Minibinder edits against a gammaproteobacterial glycosyltransferase family 2 protein

The starting design is a 92-residue minibinder that sets a helix and a strand against its target, a glycosyltransferase family 2 protein from Gammaproteobacteria. All structures and effects on binding described here are computed, not measured.

Target sequence, possibly a single domain: MRCALVIPTRNAGAHLDRLLPALAAQRRQPDSILVVDSRSSDDTVERFRAFGARVEVIEPASFNHGGTRRWASQQVEADALVYLS

Starting design: MKKKYFLVEFVAELFEMMLAIPFDDGDIEIEIHYKDDPGSDPVFRITYSPKRGKVIYSVNGGEPKELDVKTEEGRKKAKKKLDEALKEALNI

This is the structural model for those sequences.
Amino acid sequence: MRCALVIPTRNAGAHLDRLLPALAAQRRQPDSILVVDSRSSDDTVERFRAFGARVEVIEPASFNHGGTRRWASQQVEADALVYLS
Amino acid sequence: MKKKYFLVEFVAELFEMMLAIPFDDGDIEIEIHYKDDPGSDPVFRITYSPKRGKVIYSVNGGEPKELDVKTEEGRKKAKKKLDEALKEALNI
Repeated sequence: MRCALVIPTRNAGAHLDRLLPALAAQRRQPDSILVVDSRSSDDTVERFRAFGARVEVIEPASFNHGGTRRWASQQVEADALVYLS
Repeated sequence: MKKKYFLVEFVAELFEMMLAIPFDDGDIEIEIHYKDDPGSDPVFRITYSPKRGKVIYSVNGGEPKELDVKTEEGRKKAKKKLDEALKEALNI
């Protein structure tokens, strides 16, 4: 069973100082990390990419909890998805 | 079987991270979905509301349950309850 961590995000720069070290310190790592970014204006995308995550940028108006979740599941080869929002 | 235990440990650590982040800028949510599950409900959902000091969780779209996490004792209880709920959700 493959596991993907999916993170919908926008302008999370202030939180990444805590979030990224915590993700790196997890005893168990997901098989992949997909970040779905609603057009951040800070360094969120750059920092997630430097961390090793795949980042897909979408228009904010396109964000829809159910629809974006379904779309994200189609972008990764995983059996289980963990969404962190 | 390995990946199910992995999900319990991974999500439990994410939950601990959620509680440790000192914000009041909204709720934080974790959901587990199986890709091939035709239902719309997550296998597990947990929402932390920092302003309310509450955690709300549900298993397989069931009745939401609320835990008070304002105190350290409440947080310890919540961690235990959530470990049990995760194992239930993943059929372990």

On the binder's first helix, F6, L7, F10, V11 and M17 cover a largely nonpolar target surface that includes C3, L19 and V82, while E9 and E13 form salt bridges with target R28 and R27. The binder's first strand pairs with the backbone of target L81, Y83 and S85. Just beyond it, binder K35 hydrogen-bonds to the backbone of target S73 and V76.

1. I to T at position 28 is favored by the calculation and becomes the baseline, the design that receives further edits. The isoleucine, on the binder strand, only grazes target L84 and S85, and threonine grazes S85 alone. A small polar residue may suit this lightly engaged site, though the contacts give no clear reason.

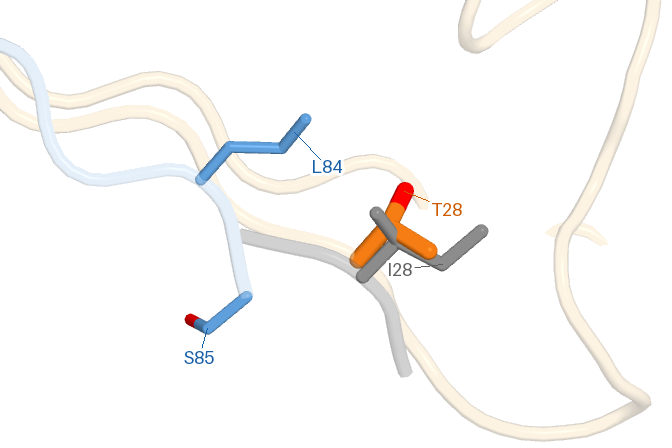
I to T at position 28 near target L84 and S85, with the old side chain gray, the new one orange and target residues blue. Throughout, dashed lines are the polar contacts of just the one model drawn; some don't hold up in repeat predictions, and the text doesn't count them.

2. E to A at position 31 leaves predicted affinity about the same and is not kept. Both residues hydrogen-bond to target Y83 backbone to backbone, which needs no particular side chain.

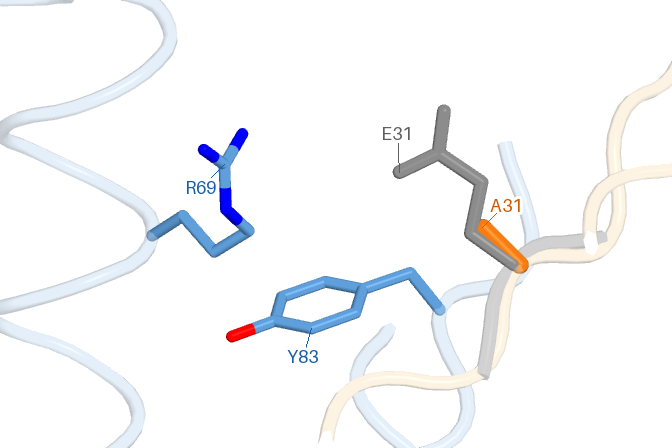
E to A at position 31, with target R69 and Y83.

3. This mutant combines K to Q at position 3, E to M at 9, E to Q at 29 and K to A at 35. It is expected to bind about as well, so the baseline stands. Binder M9 cannot form the salt bridge to target R28, and A35 loses the bonds to target S73 and V76 but keeps its backbone pairing with D79. A new hydrogen bond from binder Q3 to target M1 may compensate.

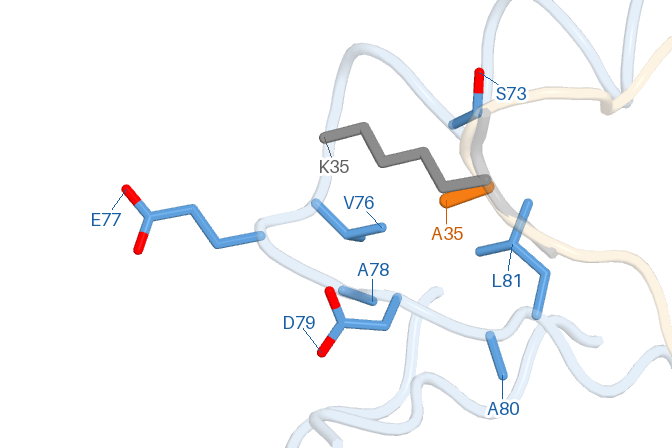
K to A at position 35, with target S73, V76 and D79.

4. With F to E at position 10, M to I at 17, E to N at 31 and K to E at 35, predicted affinity decreases sharply. Binder residue 10 leaves the nonpolar patch of target C3, L5, P30 and V82 for a salt bridge with R27. Residue 17 shifts to target L23 and Q26, and residue 35 puts an acid beside target D79. Uncovering the patch is a plausible cause, but no edit is isolated.

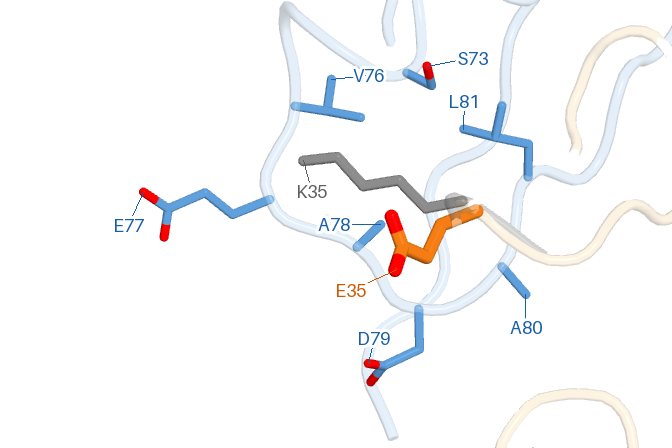
K to E at position 35, with target S73, A78 and D79.

5. E to V at position 29 is neutral in the calculation and is not kept. The strand's backbone bond to target S85 persists, apparently without needing the charge.

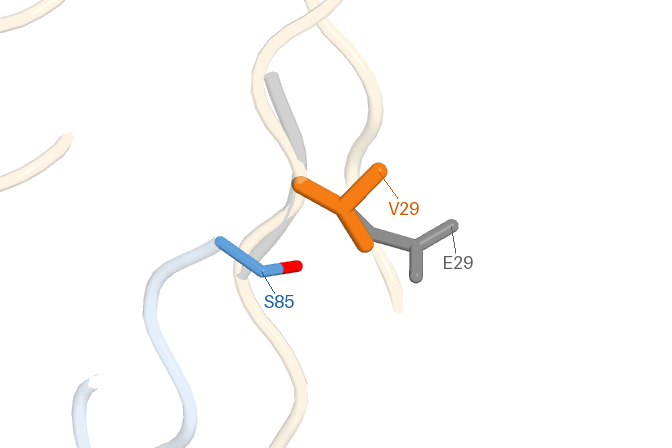
E to V at position 29, with target S85.

6. Together, E to R at position 29, I to T at 30, E to T at 31 and K to E at 35 are strongly disfavored by the calculation. Binder residue 31 now pairs with target S85 instead of Y83, binder H33 loses its backbone bond to target L81, and E35 forms a salt bridge with target R69. The strand appears to slip out of register, which could explain the loss.

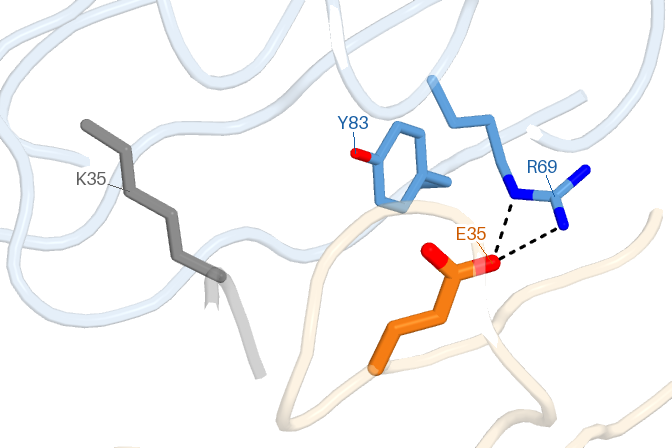
K to E at position 35 near target R69 and Y83, with the old binder overlaid on the new pose.

7. F to W at position 6 increases predicted affinity and joins the baseline. Both rings extend from the helix to target C3, R28 and Q29, and the larger indole may cover them more fully. The salt bridge with target R28 also passes from binder E9 to E13.

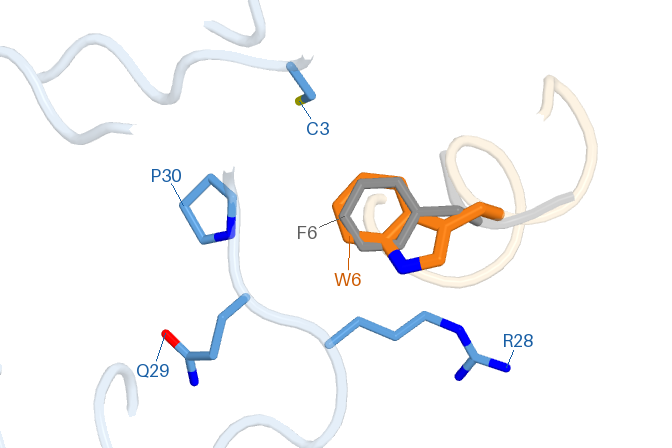
F to W at position 6, with target C3, R28 and Q29.

8. E to L at position 9 is expected to make little difference, and the baseline stays. Leucine rests against target R28 as glutamate does, and with binder E13 supplying the salt bridge, this charge seems dispensable.

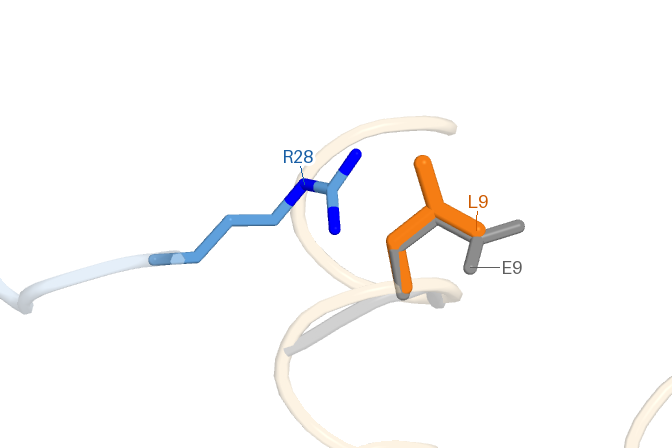
E to L at position 9, with target R28.

9. E to A at position 31, now alongside W6, again leaves predicted affinity level and is dropped. The backbone bond to target Y83 holds as before.

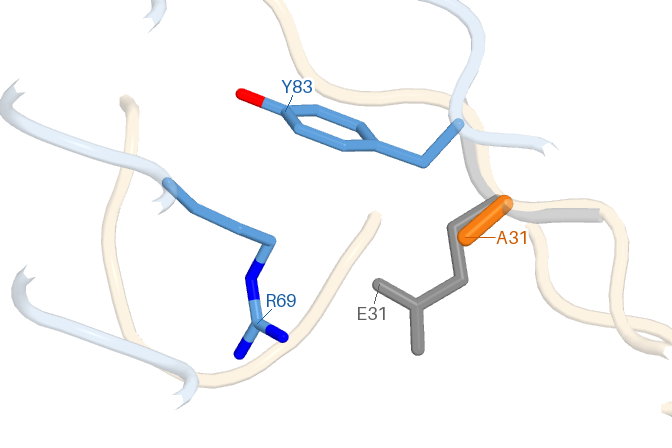
E to A at position 31, beside target R69 and Y83.

10. P to E at position 22 is neither favored nor disfavored by the calculation, so proline stays. Either loop residue only brushes target R18, and the added acid forms no salt bridge.

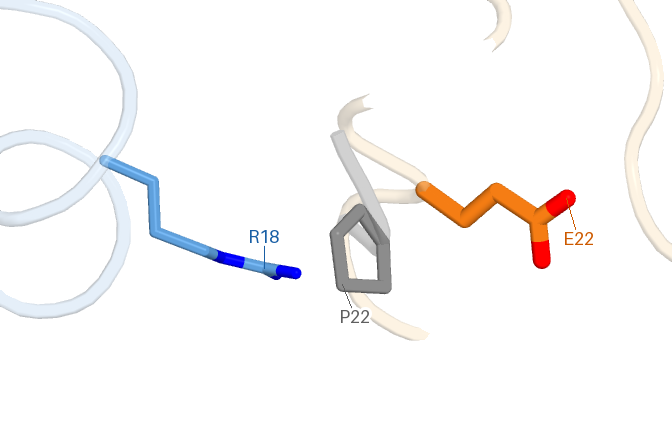
P to E at position 22, with target R18.

11. L to A at position 7 is expected to hurt greatly. Leucine lies against target M1, which alanine scarcely reaches. Along the helix, binder F10 trades target C3 for L5, and the salt bridge with target R28 returns to E9. Leucine's bulk may therefore help seat the whole helix.

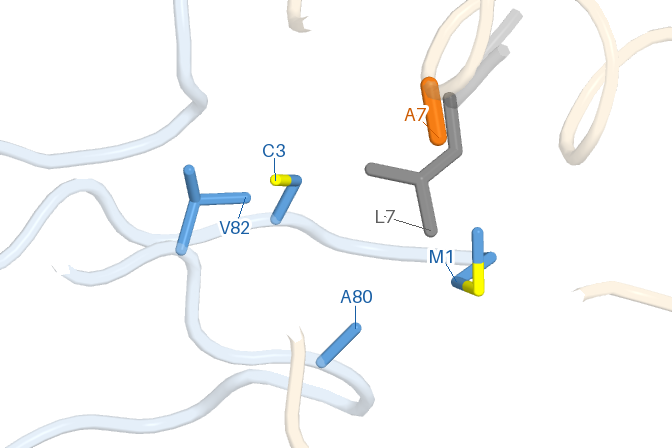
L to A at position 7, with target M1, C3, A80 and V82.

12. The mutant with M to K at position 17 is expected to be a weaker binder. Methionine nestles against L19, A22 and L23 on a target helix, whereas lysine leaves both leucines, meets A25 and hydrogen-bonds to Q26. That polar bond seems a poor exchange for the nonpolar contact.

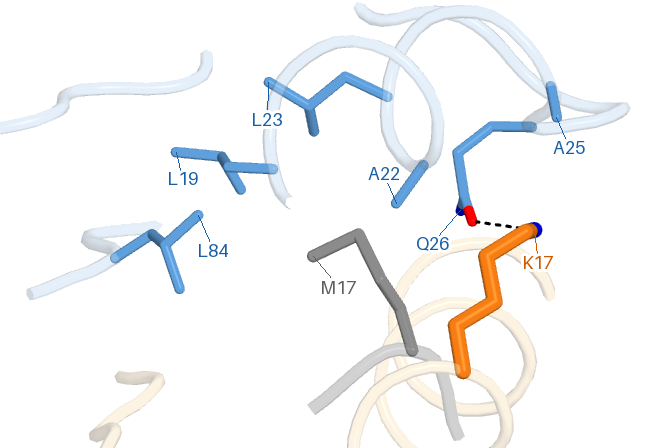
M to K at position 17, with target L19, A22, L23 and Q26.

13. Combining D to I at position 27, I to L at 32, P to I at 38 and G to D at 39 is expected to help, and all four enter the baseline. Where aspartate hardly meets the target, I27 lies against target L19, L84 and S85. In the loop after the strand, I38 keeps proline's contact with target R70 and adds S73 and a backbone hydrogen bond to R69, while D39 gains a salt bridge with R70. Binder residue 32 remains peripheral. Better nonpolar and charge matching at both ends of the strand probably contributes, but the credit cannot be divided.

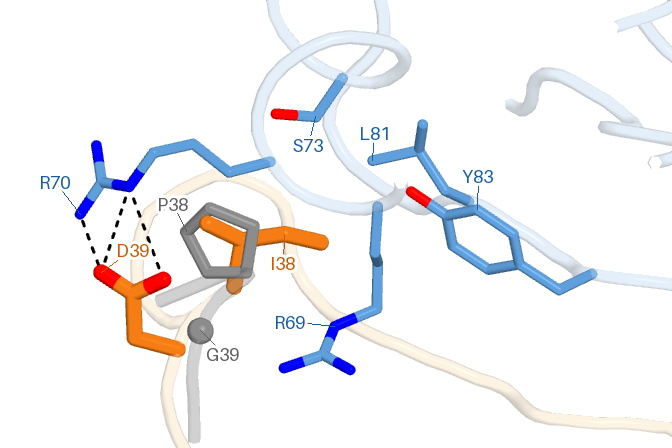
P to I at position 38 and G to D at 39, with target R69, R70 and S73.

14. H to R at position 33 has little effect on predicted affinity and is not kept. Arginine brings a like charge near target R69, perhaps tolerated because the contacts with R69 and Y83 and the backbone bond to L81 survive.

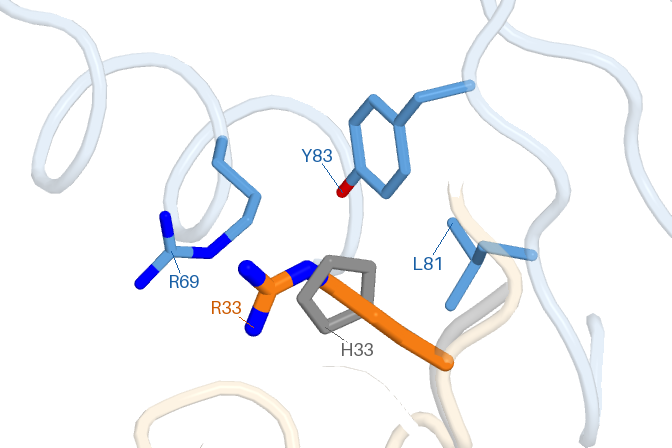
H to R at position 33, with target R69, L81 and Y83.

15. Y to F at position 34 comes out even in the calculation, leaving the baseline unchanged. Without its hydroxyl, this marginal strand residue settles against target A80, to no evident benefit.

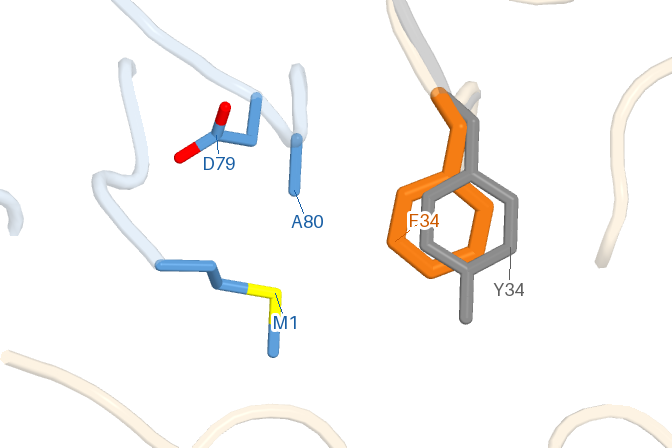
Y to F at position 34, with target M1, D79 and A80.

16. The mutant with F to M at position 10, F to H at 23, L to N at 32 and Y to L at 34 is expected to be a much weaker binder. Binder M10 keeps the same target neighbors but may fill the patch less well than a ring. H23 loses contact with target R18, N32 hydrogen-bonds to the backbone of target L81, and L34 stays marginal. The contacts single out no culprit.

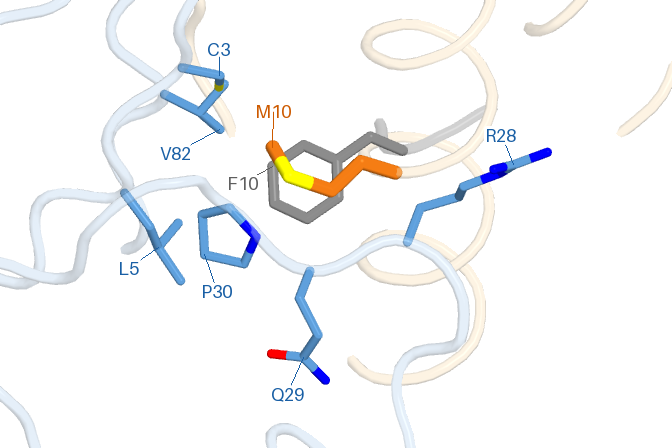
F to M at position 10, with target C3, R28, P30 and V82.

17. After E to D at position 29, predicted affinity holds steady, and glutamate stays. The shorter acid keeps the backbone bond to target S85, as valine does.

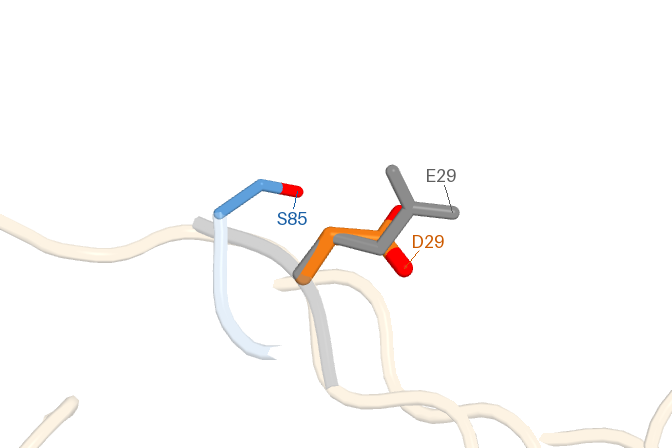
E to D at position 29, with target S85.

18. K to F at position 4 is disfavored by the calculation. The ring reaches from the helix onto target M1, which lysine only skims, but binder K2 loses its backbone bond to that residue and its contact with target D31. The new contact may displace more useful ones.

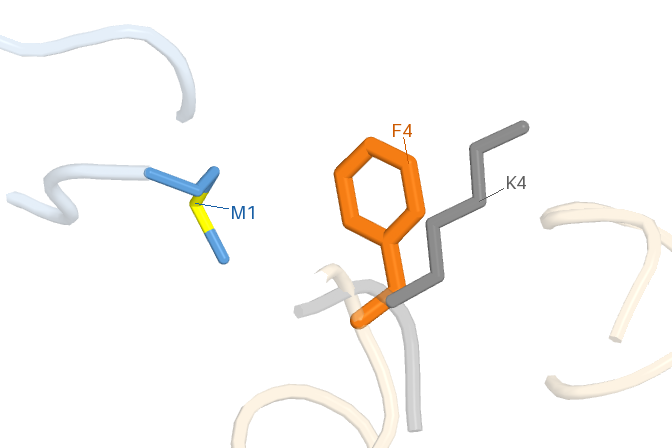
K to F at position 4, with target M1.

19. P to A at position 22 is expected neither to help nor to hurt, and is not kept. The loop residue loses its contact with target R18, suggesting that this contact adds little.

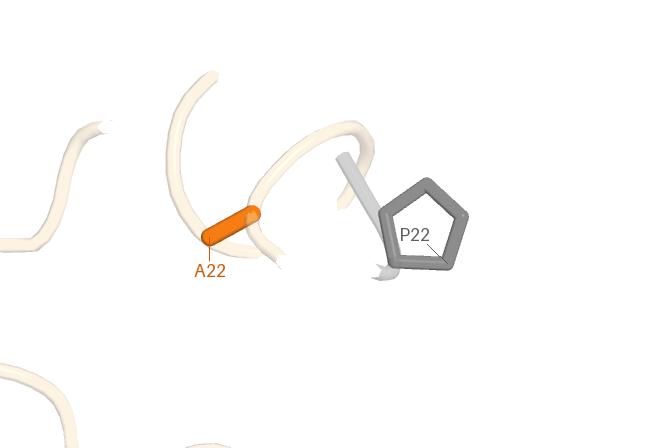
P to A at position 22, with the old binder overlaid on the new pose.

The best design is mutant 13, which is expected to be a much stronger binder than the start and has a confidently predicted interface. Its changed residues are W6, I27, T28, L32, I38 and D39.

Final design: MKKKYWLVEFVAELFEMMLAIPFDDGITEIELHYKDDIDSDPVFRITYSPKRGKVIYSVNGGEPKELDVKTEEGRKKAKKKLDEALKEALNI

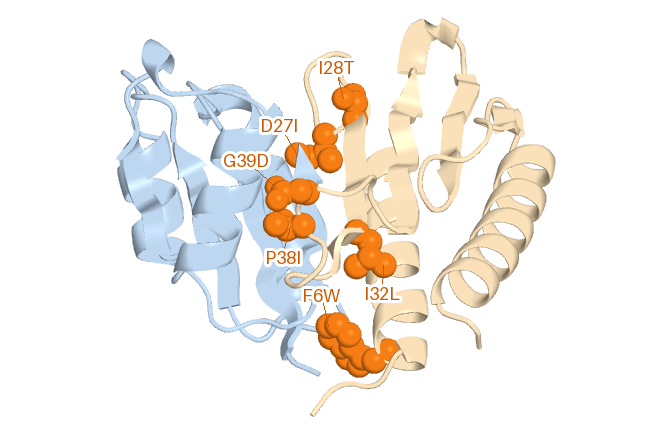
The final complex, with the target pale blue, the binder pale orange and side chains that differ from the start as orange spheres.

Against this target, the predictions favor a binder helix with large nonpolar side chains: tryptophan at 6, leucine at 7, methionine at 17 and, judging only from combined edits, phenylalanine at 10. An acid at 9 or 13 pairs with target R28. They also favor a strand held in register along target L81 to S85, with threonine at 28. Binder positions 29, 31 and 33 pair through their backbones and tolerate the single edits tried. Isoleucines at 27 and 38, leucine at 32 and an aspartate at 39 facing target R70 are favored as a set.

The predictions argue against alanine at binder position 7, lysine at 17 and phenylalanine at 4, and against combinations that shift the strand. Glutamate at 35 is suspect as well, though it appears only alongside other edits.